Nanobody mutations against a Lactobacillaceae PTS IIA subunit

The target was the lactose/cellobiose-specific IIA subunit of a sugar phosphotransferase system (PTS) from Lactobacillaceae, and the binder was a 113-residue nanobody.

Target sequence: MEGLEEICFEIISHSGQSKGLLMEAVTDSRAEHPDYSAIETMLKDARDELKVAQKAHLKVLSDFAQSGQGDAVNPLYIHAEDQMMSAEIFLDLLSELITTNKELQEIKQQL

Starting nanobody: QVQLVESGGGLVQPGRSLRLSCAASGYTSIPPDRAWYRQAPGKQRELVASILIIGSTYYADSVKGRFTISRDNGKNTVYLQMNSLKPEDTAVYYCNVIDYGYWGQGTQVTVSS

A model of the two together, with the target as the first chain:
Amino acid sequence: MEGLEEICFEIISHSGQSKGLLMEAVTDSRAEHPDYSAIETMLKDARDELKVAQKAHLKVLSDFAQSGQGDAVNPLYIHAEDQMMSAEIFLDLLSELITTNKELQEIKQQL
Amino acid sequence: QVQLVESGGGLVQPGRSLRLSCAASGYTSIPPDRAWYRQAPGKQRELVASILIIGSTYYADSVKGRFTISRDNGKNTVYLQMNSLKPEDTAVYYCNVIDYGYWGQGTQVTVSS
């Protein structure tokens, strides 16, 4: 498959950008005065970045199915899969953590 | 705290060389996938070079044969050796930890007679 290294870079890069936004959003949700509107924008942007990685990944899978080139182990592709999976987990877990932090801030304000 | 510190930029004449460094600190483990980007005034940030987990490298066509990316895992540092510099290479150069989307603050490279 031509361009596999380039597509793997796209998967890794967009997955990384998604994780970076999510980690920043978590940090911001613990700030003294969180800006939840900005945090929601970061969450949306992180989701959009992950969708780009997922689209590139689907293209690789489609090309493997058509060409039959999925027989060989490719360490770079395996790494790209791992990075995308980690971004999917970050999105799910860190979104829940941000929600918990918001509820904690509301409780603290009532004390 | 995660920090990326770029160094090695400056003003040089065409045909000369510079070596950029990007040291990463604050990580519990060293992220393997690194890149250099650059942004010239009025232009979009562009990928210059990358080095991925298995040591595979990529270079933009405009720098291929002149620039070399390398890393020293012992120092958690990535280098960009820039040879035969041209005025077109003038830009702010950013290092990037690809795996987590972290960016340095950038270092200016200016190539002028």

The site lay on the target's helices, along one stretch from Glu5 to Met23 and another from Pro75 to Phe90. Numbering runs sequentially along each chain, not by an antibody scheme. All structures and outcomes here came from computed models of the interface, and none was measured. Each step mutated the nanobody and was compared with the working design, the best one up to that point.

Step 1. S56V, D99Y and Y100N were predicted to be severely damaging. In CDR3, Asp99 had made a backbone hydrogen bond to target Lys19, and Tyr100 had lain against Lys19 and Met23, while CDR2's Ser56 only grazed the target. The mutant could not be placed reliably, so its contacts were unknown, but losing the ring at 100 was a plausible cost.

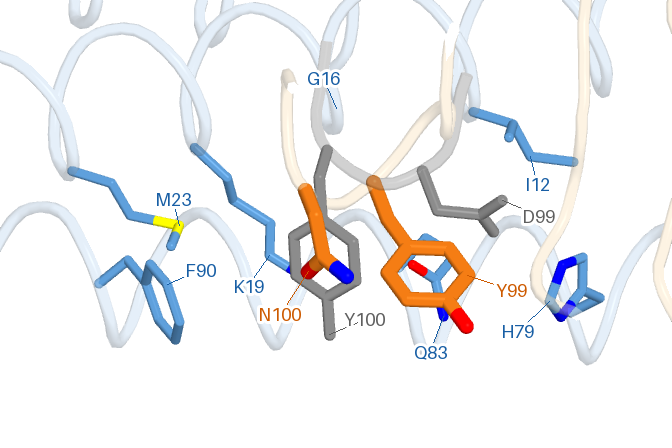
D99Y and Y100N near target Lys19, Met23 and Phe90, with old side chains in gray, new ones in orange and target residues in blue. In every panel, a dashed line is a polar contact in that particular model; a bond that most other predictions lack is treated as absent in the text.

Step 2. With L52M and I53Y in CDR2, predicted binding was weaker. Met52 kept target Phe9 but traded Leu76 for Ile12, and Tyr53 only brushed His79, where isoleucine had packed. The larger ring may have fitted poorly there. The starting nanobody remained the working design.

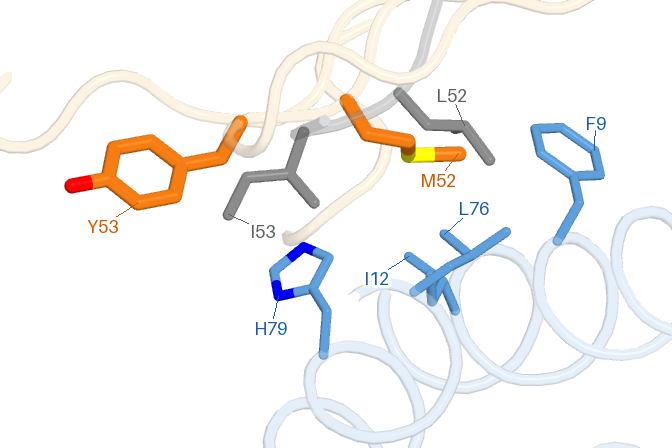
L52M and I53Y with target Phe9, Ile12, Leu76 and His79.

Step 3. P32F, Y100F and G101N were predicted to be tolerated, with little net change. Phe100 kept target Lys19 and Met23 and added Phe90, and Asn101 met Gln17, but backbone hydrogen bonds to Gly20 and Gly16 disappeared. Phe32 in CDR1 found no steady partner. Gains and losses may have cancelled, and the mutations were not kept.

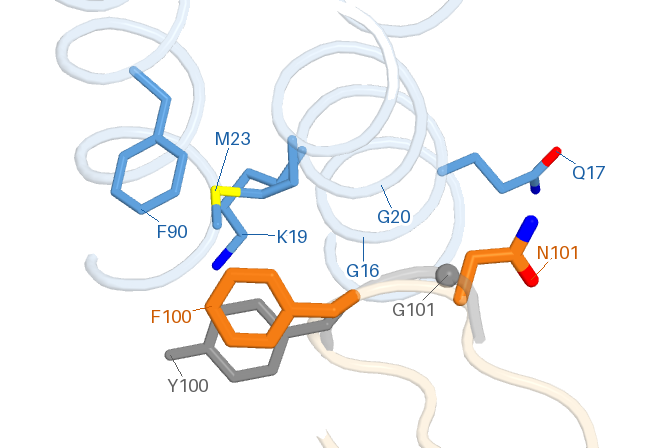
Y100F and G101N with target Gly16, Gln17, Lys19, Met23 and Phe90.

Step 4. Y58L and G101N were predicted to improve binding. Tyr58 in CDR2 had made no lasting contact, whereas leucine settled against target Glu5, Glu6 and Phe9, and nearby Ser56 gained a hydrogen bond to Glu5. Asn101 again exchanged the Gly16 backbone bond for contact with Gln17. Leucine's fit beside the Phe9 ring was an appealing explanation, though it was not tested alone. Both mutations entered the working design.

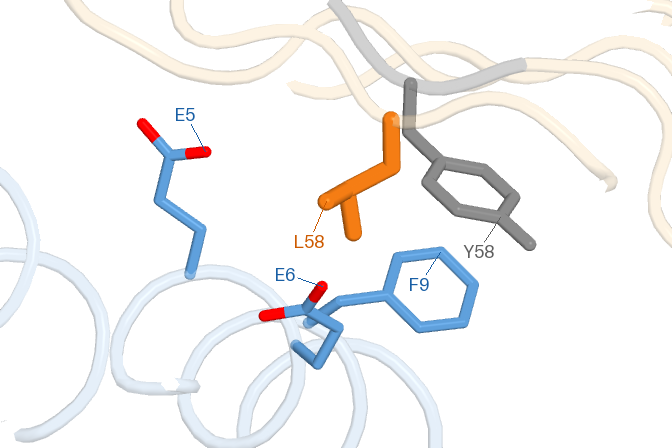
Y58L with target Glu5, Glu6 and Phe9.

Step 5. The modelled interaction got weaker with I53V, S56I, L58N and Y100F. Polar Asn58 lost leucine's hold on target Glu5, Glu6 and Phe9, a likely cost. Ile56 replaced the Glu5 hydrogen bond with packing on Leu76, Val53 kept His79 but not Leu76, and Phe100 touched the same residues as tyrosine. The set was dropped.

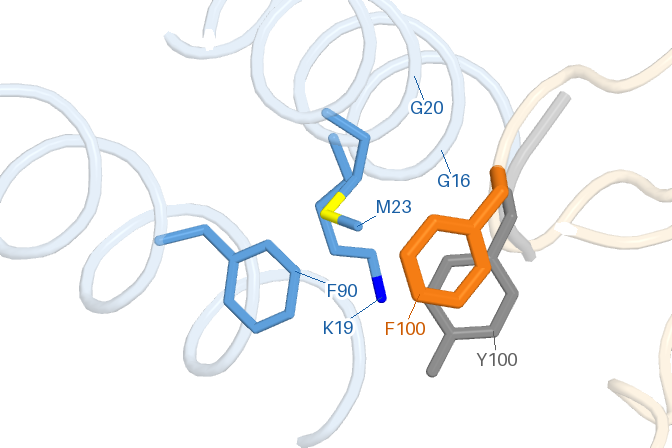
Y100F with target Lys19, Met23 and Phe90.

Step 6. P32H, N101L and Y102F were predicted to impair binding greatly. The original side chains had rested on target His79, Gln17 and Met23, respectively. No trustworthy complex emerged, so the failure could not be traced to any one of them, and none was kept.

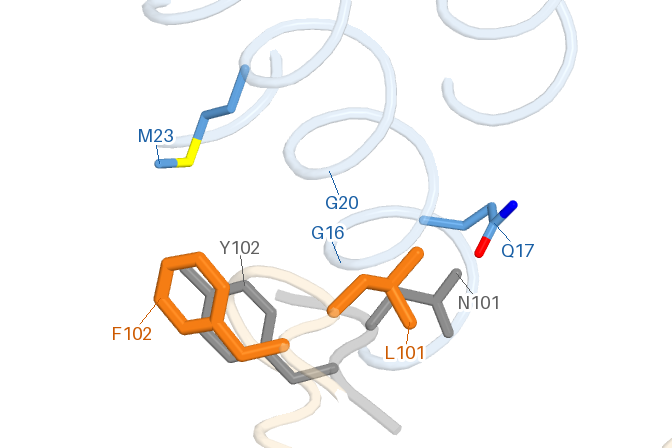
N101L and Y102F with target Gly16, Gln17, Gly20 and Met23.

Step 7. L52W, L58F and Y102L were predicted to be damaging. Trp52 shifted from target Leu76 to Ile12 while keeping Phe9, Phe58 lost both glutamates, and Leu102 still reached Met23. Nanobody Asp33 also lost its packing on Ile12 and His79, and framework Leu47 left Phe9. The two added rings may have crowded this patch, and the working design stayed as it was.

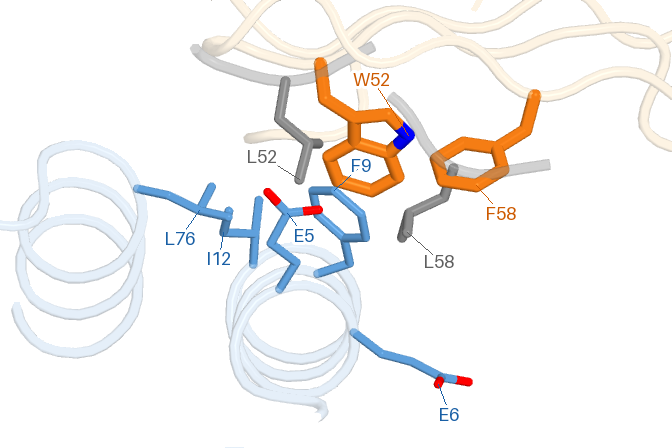
L52W and L58F with target Glu5, Glu6, Phe9, Ile12 and Leu76.

Step 8. P32Y, I98V and Y100F were predicted to be advantageous. Val98 kept isoleucine's contacts with target Phe9, Ile12 and Ser13, Phe100 kept Lys19, Met23 and Phe90, and Tyr32 gave up proline's contact with His79. Those contacts did not explain the gain. CDR2 did rearrange, with Ile54 reaching Leu76 and His79 while Leu52 left Phe9 and Leu76 for Ile12. All three mutations were carried forward.

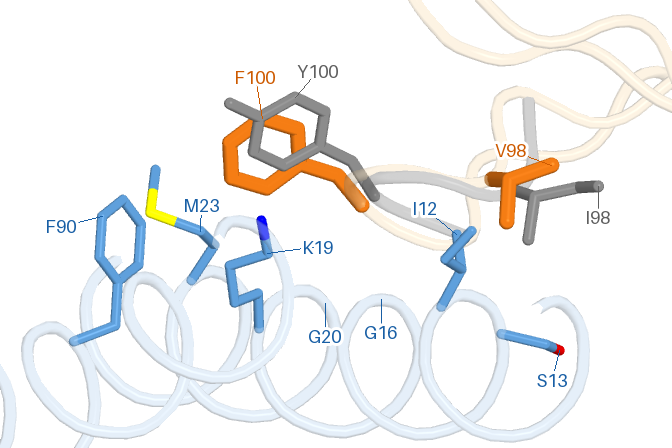
Y100F and I98V with target Ile12, Ser13, Lys19, Met23 and Phe90.

Step 9. For A35G, I53N, I54F and L58G, predicted binding was far weaker. Ile53 had packed against target His79, Ile54 against Pro75, Leu76 and His79, and Leu58 against Glu6 and Phe9, while Ala35 only skimmed Phe9. The mutant had no dependable placement and was discarded. Removing the greasy side chains at 53 and 58 while enlarging 54 probably disrupted too much of CDR2.

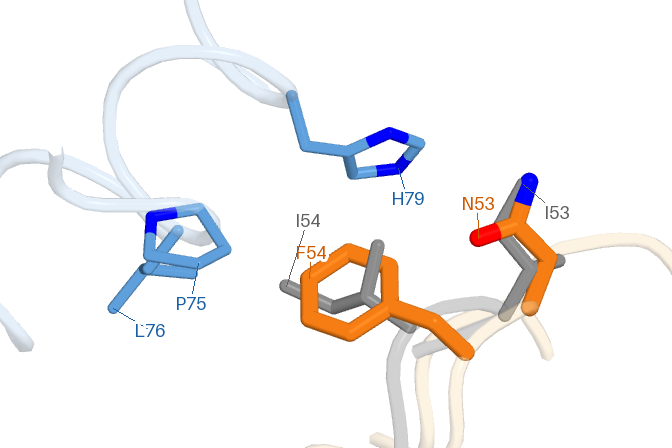
I54F and I53N with target Pro75, Leu76 and His79.

Step 10. S29L, I53V and S56I left predicted binding about the same. Ile56 gained target Leu76, where serine had no steady contact, but nanobody Ile54 lost it, and the shorter Val53 scarcely reached His79. Position 29 in CDR1 stayed out of the interface. The working design did not change.

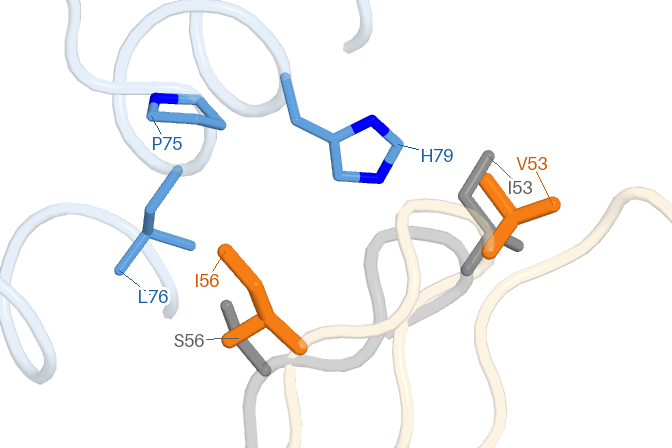
S56I and I53V with target Pro75, Leu76 and His79.

Step 11. S50T, L52W and D99P were predicted to be highly damaging. Ser50 had sat against target Phe9 and Leu52 against Ile12 and His79, while Asp99 lightly touched Gly16, Lys19 and Gln83. Extra bulk in CDR2 or a proline constraining CDR3 could have been responsible, but no credible complex was available to tell. These mutations were left behind.

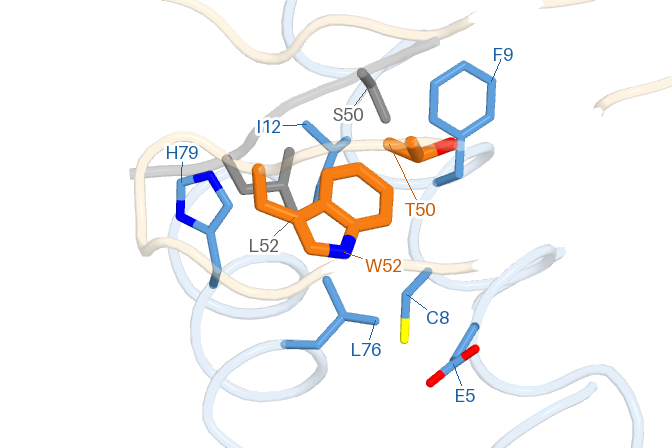
L52W and S50T with target Phe9, Ile12, Leu76 and His79.

Step 12. With S29L, I30G, R34M and S56I, the modelled interaction got stronger. Ile56 again packed on target Leu76, a natural pairing of aliphatic side chains, while the three CDR1 positions had no steady target contact before or after. Step 10 had shared S29L and S56I without a gain, so retaining Ile53 or an indirect effect of Gly30 and Met34 may have mattered. All four joined the working design.

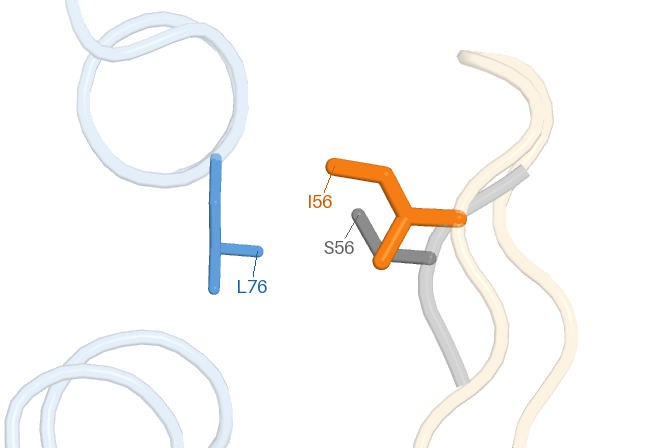
S56I with target Leu76.

Step 13. L52I and Y102E were predicted to impair binding. Ile52 added target Phe9 and Leu76 to leucine's His79 contact, but nanobody Ile54 lost His79, and Glu102 lacked even tyrosine's faint touch on Met23. The wider reach at 52 evidently did not make up for the other changes, and the pair was dropped.

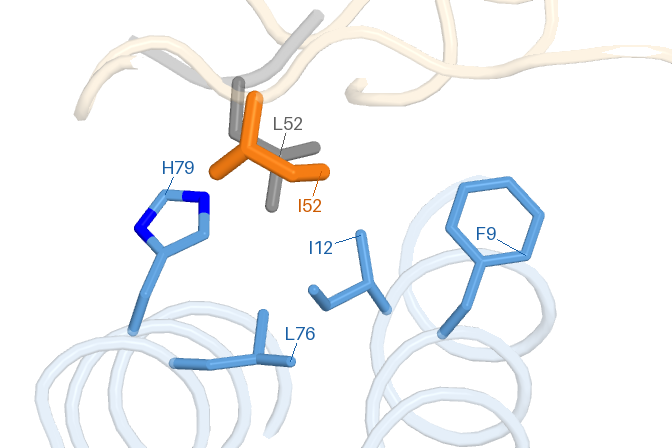
L52I with target Phe9, Ile12, Leu76 and His79.

Step 14. Predicted binding was weaker with L58R and Y102F. Arg58 formed a salt bridge with target Glu6 and kept Phe9, and Phe102 packed more fully on Met23. However, nanobody Leu47, Ser50 and Val98 all lost Phe9, although Leu52 gained it. The charge pair may not have repaid the disturbed packing, so neither mutation was kept.

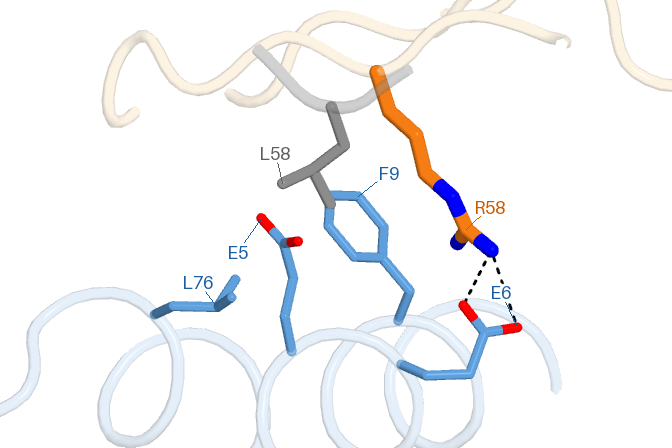
L58R with target Glu5, Glu6 and Phe9.

Step 15. L52F, L58F and D99F were predicted to weaken binding sharply. Leu52 had contacted target His79, Leu58 had contacted Glu5 and Phe9, and Asp99 had only grazed the surface. Three new rings may have been too bulky, though the mutant's position was too uncertain to show this. The working design stood.

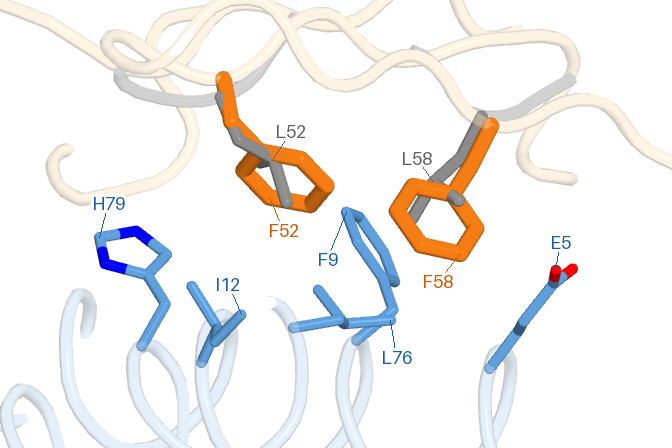
L52F and L58F with target Glu5, Phe9, Leu76 and His79.

Step 16. V98T and Y102L were predicted to be damaging. Thr98 touched target Phe9 and Ile12 as valine had, but brought a hydroxyl to that hydrophobic surface, which was a possible penalty. Leu102 also lost tyrosine's slight contact with Met23. Neither was adopted.

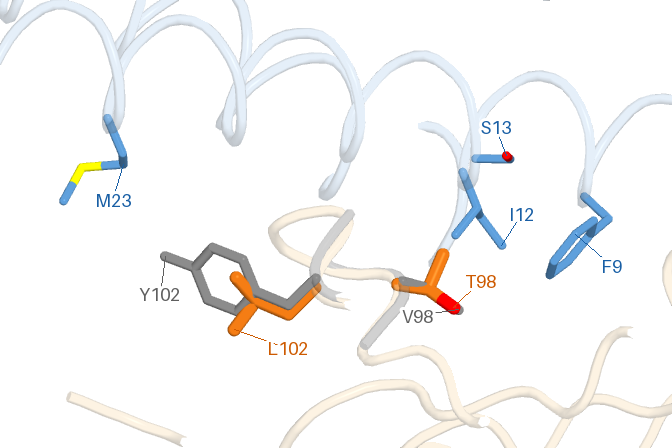
V98T and Y102L with target Phe9, Ile12, Ser13 and Met23.

The best design was the one from step 12, carrying S29L, I30G, P32Y, R34M, S56I, Y58L, I98V, Y100F and G101N. Its predicted binding was far stronger than the starting nanobody's, and its interface was modelled with confidence.

Final nanobody: QVQLVESGGGLVQPGRSLRLSCAASGYTLGPYDMAWYRQAPGKQRELVASILIIGITLYADSVKGRFTISRDNGKNTVYLQMNSLKPEDTAVYYCNVVDFNYWGQGTQVTVSS

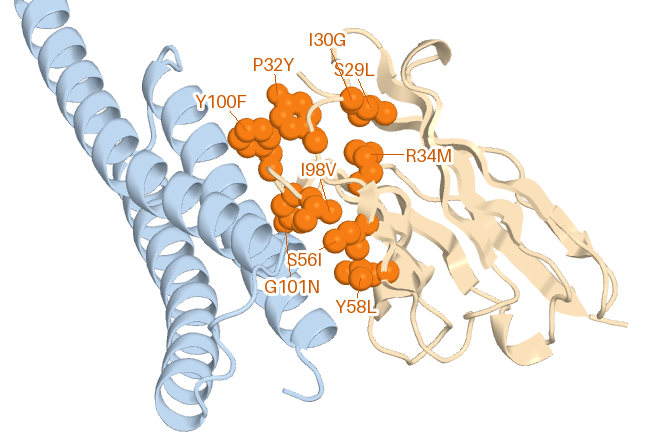
The whole final complex, with the target in pale blue, the nanobody in pale orange and side chains that differ from the start as orange spheres.

The predictions favored compact side chains around target Phe9: nanobody Leu47, Ser50, Leu58 and Val98, with the valine also covering Ile12. Against target Pro75, Leu76 and His79, they favored an aliphatic CDR2 of Leu52, Ile53, Ile54 and Ile56, alongside a hydrogen bond from Asp33 to His79. In CDR3, they favored an aromatic ring at 100 against target Lys19, Met23 and Phe90, with Asn101 beside Gln17.

They argued against aromatic bulk at 52 through 54, against exchanging Leu58 for glycine or a polar, charged or aromatic residue, and against replacing Asp99 or Tyr102, even though those two barely met the target by the end. Because every step combined mutations, these preferences were inferences from patterns rather than isolated effects.